Scientist: A tryptophan sits on a helix amid arginines and lysines at this site on large ribosomal subunit protein eL31, from unclassified Candidatus Bathyarchaeota. The binder is an antibody Fv, numbered sequentially along each chain.

Target: MSGEETSEERVITINLKRIWEYSGRVRAPKAVRFVREQAARHLKTNPENVKIDEELNRYIWSRGLKHPPRKVRVKAERTEEDMYVLKLAG

Starting Fv: VH: QVQLVQSGAEVKKPGASVKVSCKAFGYTITDSFIHWVRQAPGQGLEWVGWIDVDLDLTNYAQKFQGRVTMTRDTSISTAYMELSRLRSDDTAVYYCARLNLDTGGLDIWGQGTMVTVSS VL: DIQMTQSPSSVSASVGDRVTIACRASESIDDDLNWYQQRPGKAPQLLIYAASKLQSGVPSRFSGSGSGTDFTLTINSLQPEDFATYYCQQYFTGSWTFGGGTKLEIK

The two are predicted to dock like this:
């Protein structure tokens, strides 16, 4: 338990400006994938080890295919060694 | 040659659950979202939800939240929709359909699965 | 949820006629509107996407127009295979909705 409890949760701000450069019909799917990839890079793990929770997915999709948020704050909660769940941060 | 083939008709009693399958042929199912749309007899189309087959993420219409579960098994190119606590007004044809990300439309549809809920 | 209202609910027409079907959204959906055709006993088929763009393989007698809240589907010179039910559908929000349908019947 010594150092691991202090590293189990991290808040990451992910700028989605680059996603808005894509055509409007595919922005939300690309935004979800970009959030997963950026979080994995920050957490020094593979994207396949990073799960998006239901609330975060709904937030990114809440304005349809074309209008994801311009940025999103996520909370990374460690579930196993090198494995994380991303939740929407308040 | 691209097609979606659904499981056969089901007859269920109120309170039961039904699980409908949707098997993809002629394309890689993980490249797509699968939507589920239902149609009660003599009525219009009603969106139930979608699954992002690659990421195993779902989004359900509010009306079905808590009663519907969408899953997939990529090893057999198949998506599933399970609807629980069935009522007589769940009687409908249930369609799966592929979202085409280039158009934003549902461009390939399954043949439909009739689910009848009666006592 | 965005409500999609189609009018008329049914229309009778003859082969060769021009028919216009309306779809109204309860709030602006830009051009995020699809049209589907459903023949009796068959699954729906995509006709028009992005309000006005023809899906591959759809005859040019079909056209769509509109943006914002008011949309139309026009069928020029009706053919026997066009007698079907037509649905509009918005994908502007994360909660997709269909119009109630317009049944096109032979007169």
């Amino acid at each position: 338990m010594s150092g691991e409890e202090t590293s189990e949760e991290r808040v990451i701000t992910i700028n989605l400006k680059r996603i808005w450069e894509y055509s409007g019909r595919v922005r939300a799917p690309k935004a979800v994938r970009f959030v997963r990839e950026q979080a994995a890079r920050h957490l020094k793990t593979n994207p396949e080890n990073v799960k998006i929770d239901e609330e975060l997915n709904r937030y990114i999709w809440s304005r349809g295919l074309k209008h994801p948020p311009r940025k999103v704050r996520v909370k990374a909660e460690r579930t196993e060694e090198d494995m994380y769940v991303l939740k929407l941060a308040g | 040659q691209v097609q979606l083939v659904q499981s056969g008709a089901e007859v269920k009693k109120p309170g039961a659950s039904v699980k409908v399958s949707c098997k993809a042929f002629g394309y890689t199912i993980t490249d797509s979202f699968i939507h589920w749309v239902r149609q009660a007899p003599g009525q219009g189309l009603e969106w139930v939800g979608w699954i992002d087959v690659d990421l195993d993420l779902t989004n359900y219409a509010q009306k079905f939240q808590g009663r519907v579960t969408m899953t997939r098994d990529t090893s057999i190119s198949t998506a599933y929709m399970e609807l629980s606590r069935l009522r007589s007004d769940d009687t409908a044809v249930y369609y799966c359909a592929r979202l085409n990300l280039d158009t934003g439309g549902l461009d390939i549809w399954g043949q439909g699965t009739m689910v009848t809920v009666s006592s | 949820d965005i409500q999609m209202t189609q009018s008329p609910s049914s229309v009778s027409a003859s082969v060769g006629d021009r028919v216009t079907i309306a779809c109204r959204a309860s709030e602006s959906i830009d051009d995020d509107l699809n049209w589907y055709q459903q023949r009796p006993g068959k699954a729906p088929q995509l006709l028009i996407y992005a309000a006005s763009k023809l899906q591959s393989g759809v005859p040019s007698r079909f056209s769509g127009s509109g943006s914002g809240t008011d949309f139309t589907l026009t069928i020029n010179s009706l053919q026997p295979e066009d007698f079907a039910t037509y649905y509009c559908q918005q994908y502007f929000t994360g909660s997709w909705t269909f119009g109630g349908g317009t049944k096109l019947e032979i007169k």

How do they meet?

Colleague: The structures and the changes in binding all come from computation, not measurement. I mark binder residues VH or VL; unmarked ones are the target's. That tryptophan, Trp61, touches VH Phe33 and VH Trp50. VH Asp52 and VH Asp54 form salt bridges with Arg33, while VL Asp31 and VL Asp32 pair with Lys66. VH Leu55, VH Leu57 and VH Leu101 lie against the helices, and VL Tyr91 meets Leu65 in a loop. Each design is compared with its parent, the best one so far.

Scientist: What does VH F33W do in CDR-H1?

Colleague: It is predicted to bind worse. Tryptophan touches Pro29 and Trp61, as phenylalanine does. Elsewhere, VL Asp31 and VL Asp32 gain salt bridges to Arg25 and VH Leu55 reaches Val32, while backbone hydrogen bonds to Asn57 and Arg25 disappear. The larger ring may fit less comfortably, though the contacts leave the cause open.

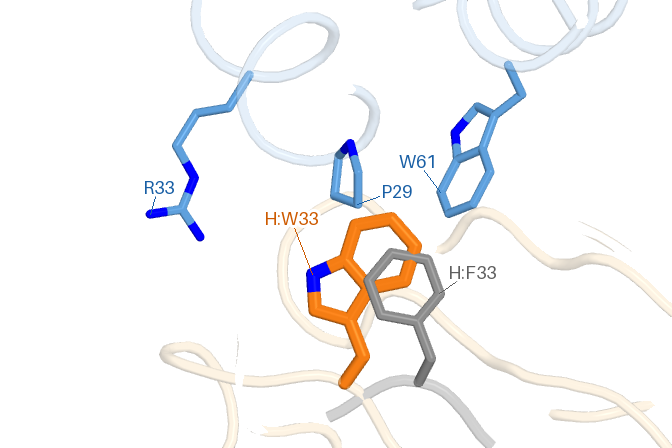
VH F33W is shown with the old side chain gray, the new one orange, and target Pro29, Arg33 and Trp61 blue. Throughout, dashed lines are the polar contacts of just the one model drawn; the text counts only contacts that most of the models share.

Scientist: And VH L55D+L57F, in CDR-H2?

Colleague: Predicted binding is far worse, with no reliable placement on the target. In the parent, VH Leu55 rests against Arg33 and Arg36, and VH Leu57 against Ile52 and Asn57. That packing may depend on leucine's shape, but neither mutation can be blamed alone.

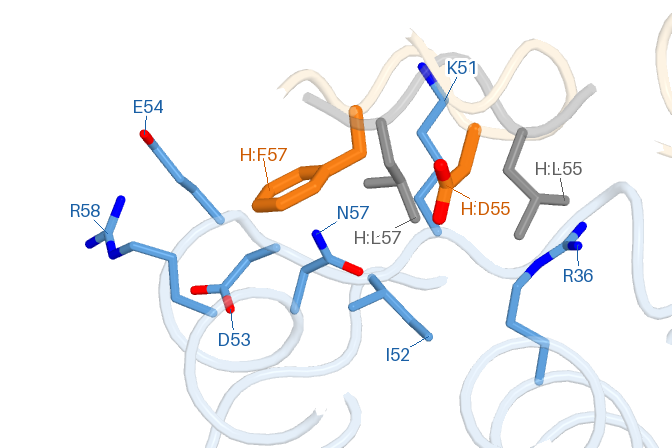
VH L55D+L57F is shown with target Arg36, Ile52, Asn57 and their neighbours.

Scientist: What about VH G104D, in CDR-H3?

Colleague: This design is predicted to bind far worse. The glycine only grazes Arg25, and the aspartate version has no dependable pose. An acid near arginine sounds attractive, but perhaps this short side chain crowds the loop without placing its charge usefully.

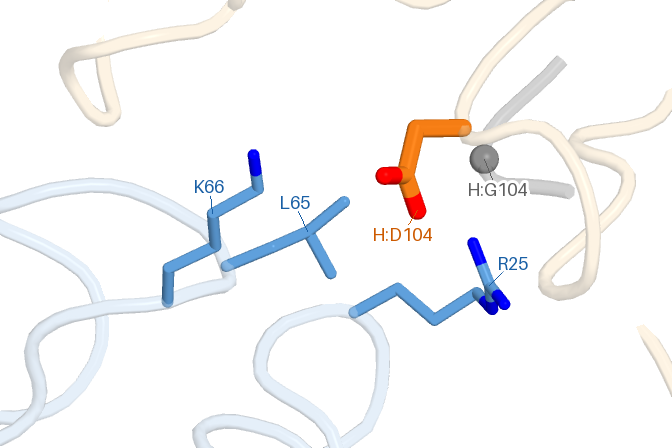
VH G104D appears beside target Arg25, Leu65 and Lys66.

Scientist: How does VH L55E + VL D32Q fare?

Colleague: Far worse, by prediction, and its position on the target is uncertain. It replaces the leucine lying along Arg33 and Arg36 and neutralises a CDR-L1 aspartate paired with Lys66. Lost packing, lost charge or both could be responsible.

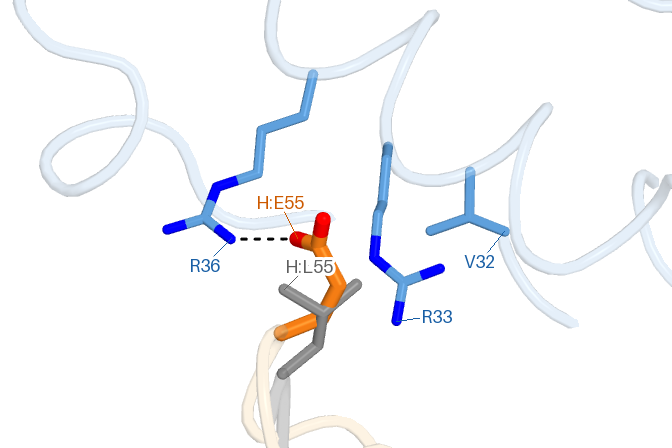
VH L55E is drawn with target Val32, Arg33 and Arg36.

Scientist: What happens with VH D102Y, in CDR-H3?

Colleague: Predicted binding is about the same, so the parent stays. A backbone hydrogen bond to Arg25 gives way to a glancing contact, suggesting that the bond contributes little.

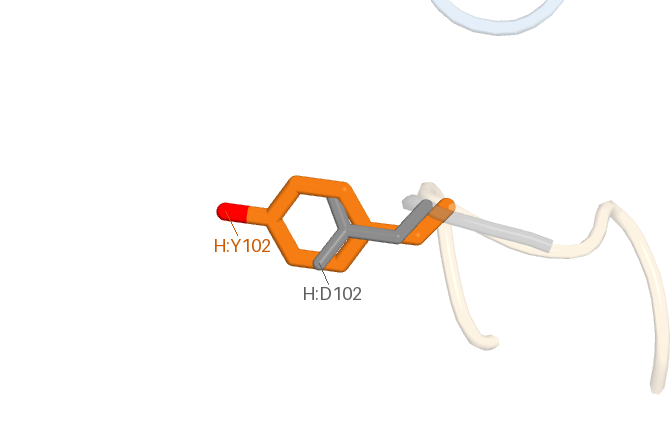
VH D102Y is shown with no target residue close enough to draw.

Scientist: And VH F33L?

Colleague: It is predicted to bind better and becomes the parent. Leucine keeps the contacts with Pro29 and Trp61. The surroundings shift as with tryptophan, including the new VL salt bridges to Arg25, so those alone cannot explain the gain. Here, though, VL Lys53 also loses its close approach to the like-charged Arg25. That relief, or an easier fit for leucine, may help.

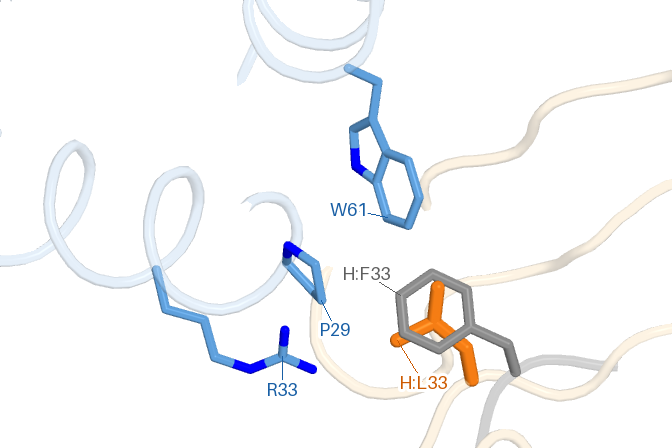
VH F33L appears with target Pro29, Arg33 and Trp61.

Scientist: From that parent, what does VH L57R do?

Colleague: The model has it binding far worse, without a trustworthy pose. Leucine offers a compact nonpolar surface to Ile52 and Asn57, and a long, charged arginine probably suits that patch poorly.

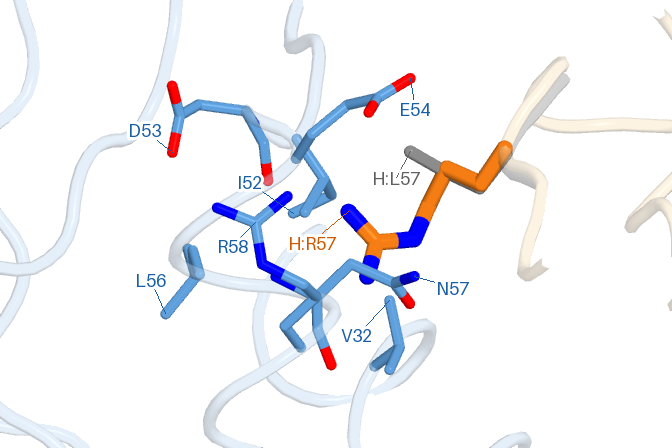
VH L57R is laid onto the parent's pose near target Ile52, Glu54 and Asn57.

Scientist: What about VH D102W?

Colleague: That is predicted to bind worse. Aspartate just brushes Val26 in this parent, and tryptophan only skims Arg25 and Val26. The large ring finds no real packing, but such faint contacts don't explain the decline.

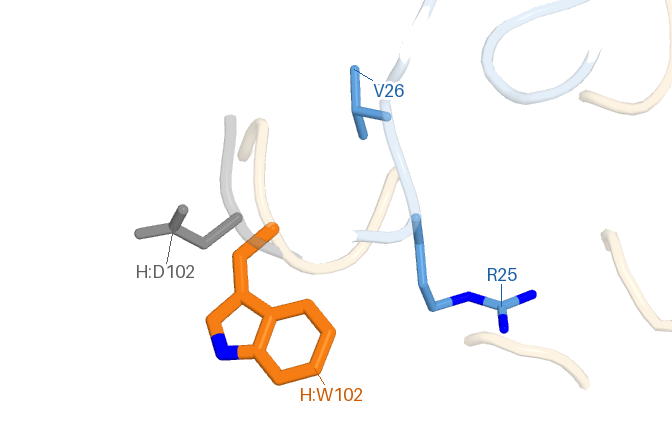
VH D102W is shown beside target Arg25 and Val26.

Scientist: And VH L57D + VL D31Y?

Colleague: Binding is expected to be far worse, and no convincing pose emerges. A charge replaces the leucine against Ile52 and Asn57, while tyrosine removes an acid paired with Arg25 and Lys66. Either could be costly.

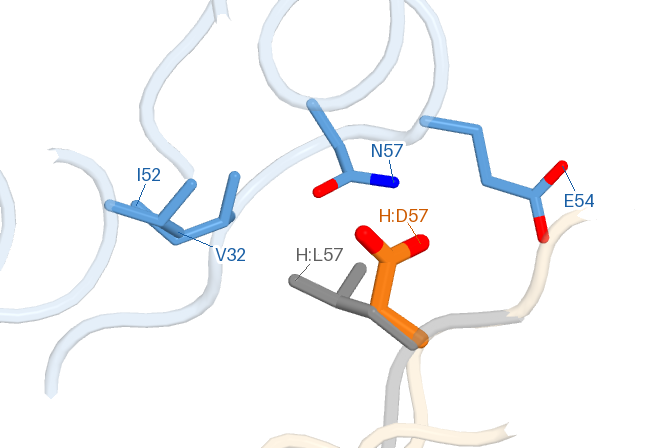
VH L57D is overlaid on the parent's pose with target Val32, Ile52, Glu54 and Asn57.

Scientist: How about VH D102V + VL D31Q?

Colleague: The pair is predicted to bind worse. Valine remains marginal, near Arg25 and Val26. VL Gln31 gives up the salt bridges to Arg25 and Lys66 and finds no lasting contact. The missing charge seems the likelier cause, although this design doesn't isolate it.

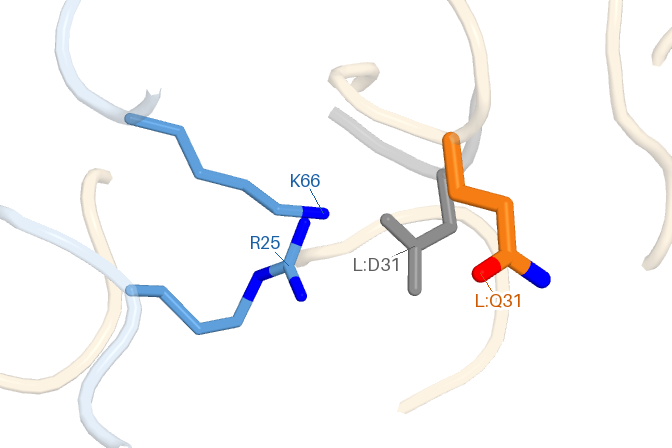
VL D31Q is drawn with target Arg25 and Lys66.

Scientist: What comes of VH L55W+L101Y?

Colleague: Far worse predicted binding. In CDR-H3, tyrosine keeps leucine's contacts with Val26 and Pro29 and trades a backbone hydrogen bond to Lys30 for backbone bonds with Arg25 and Val26. VH Trp55 keeps Arg36 and exchanges Val32 for Arg33 and Pro47, while VH Leu57 comes away from Ile52 and Asn57. The added bulk may displace CDR-H2.

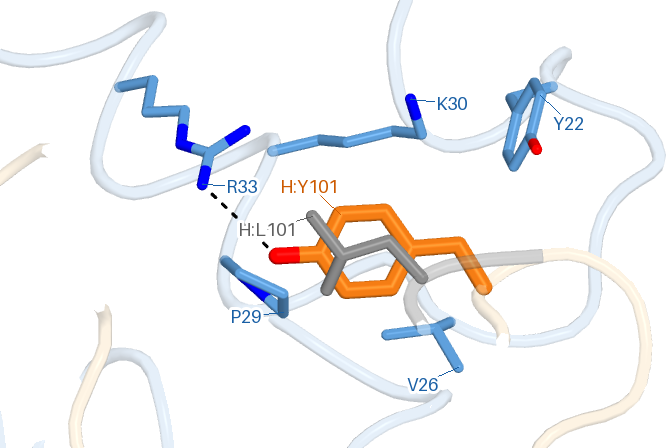
VH L101Y appears among target Tyr22, Val26, Pro29, Lys30 and Arg33.

Scientist: And VH L33A?

Colleague: It is predicted to bind far worse, with no reliable pose. Alanine is probably too small to fill the space that leucine occupies against Pro29 and Trp61.

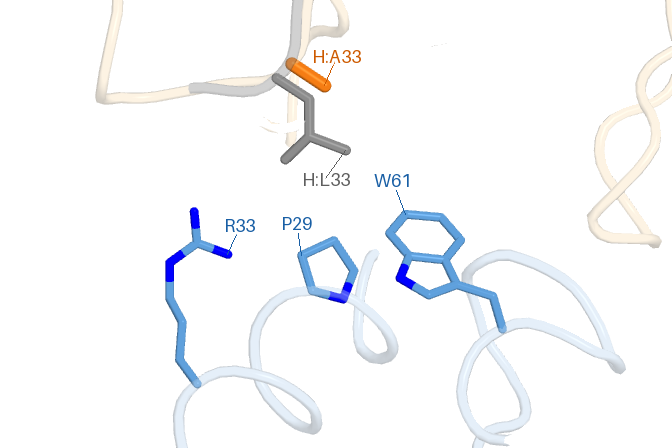
VH L33A is shown with target Pro29, Arg33 and Trp61.

Scientist: What does VH T103Q + VL G94W do, in CDR-H3 and CDR-L3?

Colleague: This design is predicted to bind better, and both mutations carry forward. VL Gly94 scarcely reaches Trp61 and Gly64, whereas tryptophan lies against Arg58 and Trp61; its broad ring suits both arginine and aromatic neighbours. VH Gln103 loses threonine's light touch on Val26 and has no steady partner, while VH Thr30 gains a backbone hydrogen bond to Arg33. The contacts point to the tryptophan, but the mutations come together.

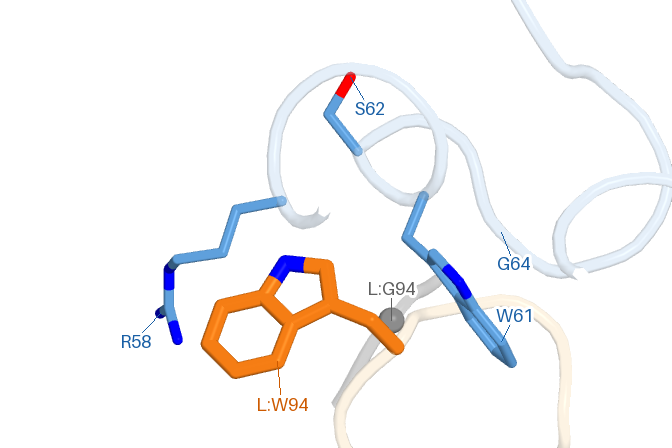
VL G94W is drawn with target Arg58, Trp61, Ser62 and Gly64.

Scientist: Then what about VL W94Q?

Colleague: Predicted binding gets worse, so tryptophan stays. Glutamine still meets Trp61 but loses Arg58, and the VH Thr30 hydrogen bond goes too. Since only this residue changes, the result supports a contribution from the ring.

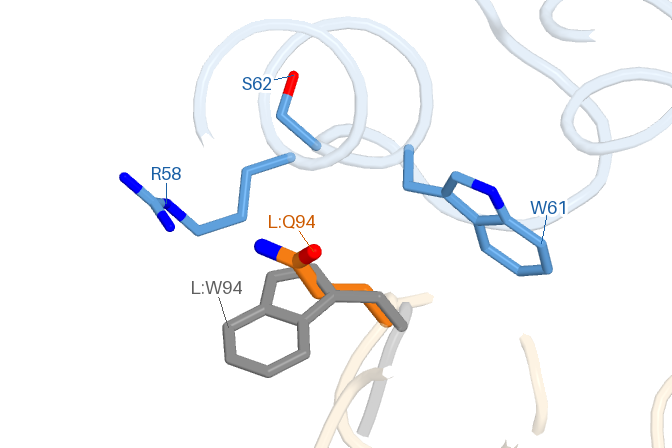
VL W94Q appears beside target Arg58, Trp61 and Ser62.

Scientist: And VH S32W, in CDR-H1?

Colleague: It is predicted to bind much like the parent and isn't kept. Serine hardly touches Arg33, and tryptophan finds no consistent contact. The VH Thr30 hydrogen bond disappears here as well, so it probably matters little.

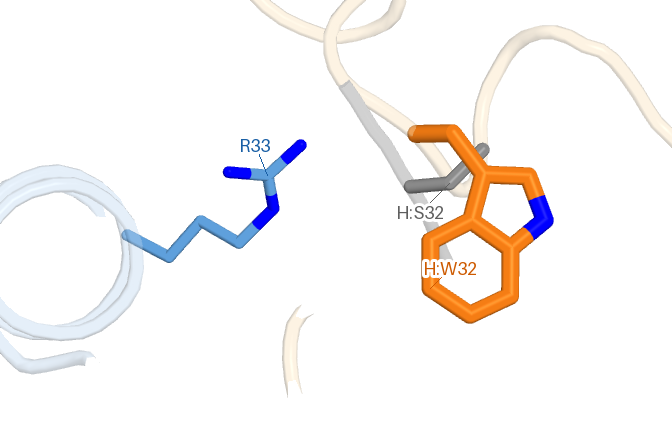
VH S32W is shown with target Arg33.

Scientist: What does VH L55W do alone?

Colleague: The prediction is far worse binding, with no settled placement. Leucine fits against Val32, Arg33 and Arg36, presumably using the arginines' hydrocarbon stems. Tryptophan seems too bulky there, even with VH Leu101 unchanged.

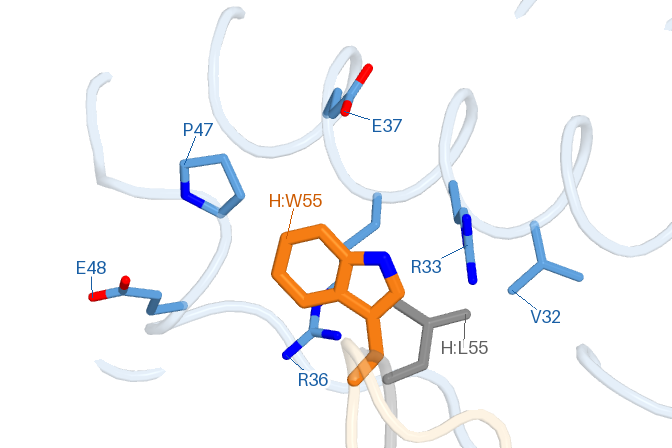
VH L55W is drawn with target Val32, Arg33, Arg36, Pro47 and their neighbours.

Scientist: How does VH G104E fare?

Colleague: It is predicted to bind better and becomes the parent. Where glycine only brushes Val26, glutamate lies along Arg25 and forms a salt bridge with it. VH Asp102 also pairs with Lys30, VH Leu101 shifts from Val26 to Arg33, and the VH Thr30 bond is lost. Glutamate's extra methylene may place the charge where aspartate cannot, though the two acids enter different parents, so length may not be the whole explanation.

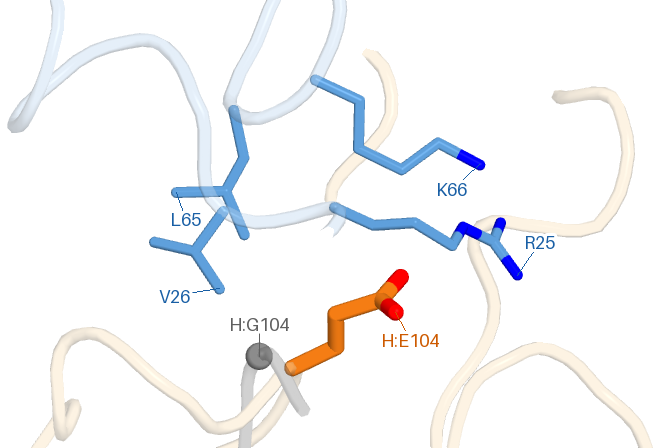
VH G104E appears with target Arg25, Val26, Leu65 and Lys66.

Scientist: And VL F92Q, in CDR-L3?

Colleague: Predicted binding is essentially unchanged, and the parent stands. Phenylalanine skims Arg63, Gly64 and His67, and glutamine only Arg63 and Gly64, as might be expected at the interface's edge.

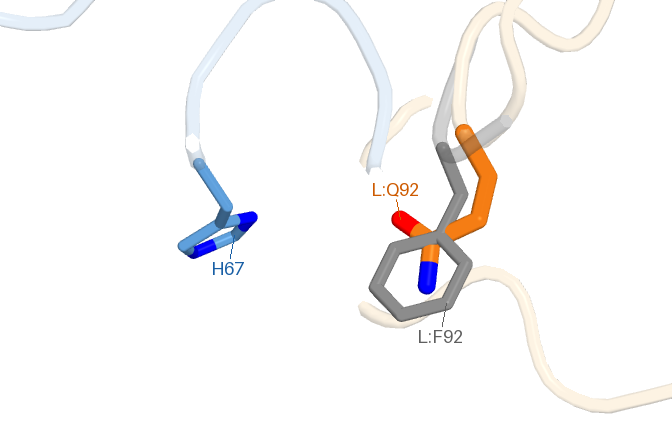
VL F92Q is shown beside target His67.

Scientist: Which design is best overall?

Colleague: The one carrying VH F33L+T103Q+G104E and VL G94W. It is predicted to bind far better than the start, with a confidently modelled interface.

Its sequence: VH: QVQLVQSGAEVKKPGASVKVSCKAFGYTITDSLIHWVRQAPGQGLEWVGWIDVDLDLTNYAQKFQGRVTMTRDTSISTAYMELSRLRSDDTAVYYCARLNLDQEGLDIWGQGTMVTVSS VL: DIQMTQSPSSVSASVGDRVTIACRASESIDDDLNWYQQRPGKAPQLLIYAASKLQSGVPSRFSGSGSGTDFTLTINSLQPEDFATYYCQQYFTWSWTFGGGTKLEIK

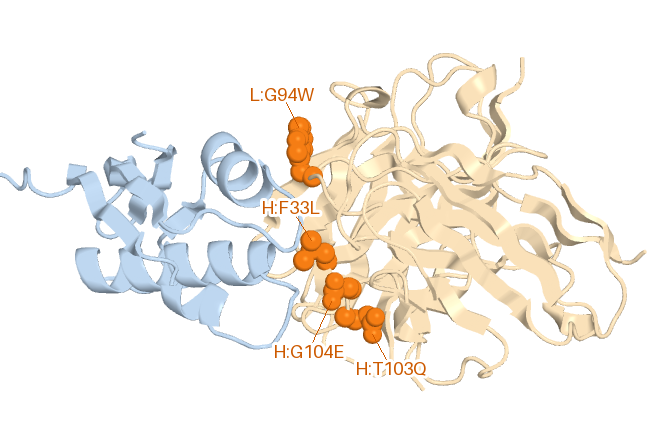
The whole final complex shows the target in pale blue and the binder in pale orange, with side chains that differ from the start as orange spheres.

Scientist: So what does this target want from a binder?

Colleague: The predictions favor well-sized nonpolar side chains against the helices. Around Trp61, that means VH Leu33, which also covers Pro29, alongside VH Trp50 and the broad ring of VL Trp94, which extends to Arg58 and Ser62. They favor keeping VH Leu55 against Val32, Arg33 and Arg36, and VH Leu57 against Ile52 and Asn57. VH Leu101 and VL Tyr91 complete the packing.

They also favor acids that can reach the basic residues: VH Glu104 for Arg25, VL Asp31 and VL Asp32 for Arg25 and Lys66, and VH Asp102 for Lys30. VH Asp52 and VH Asp54 hold Arg33, although they, like VH Trp50 and VL Tyr91, are never varied.

The predictions argue against alanine or tryptophan at VH 33, tryptophan at VH 55 or VH 102, arginine at VH 57 and aspartate at VH 104. Paired mutations also caution against neutralising the CDR-L1 acids or turning the CDR-H2 leucines into acids, however positive the target's surface looks.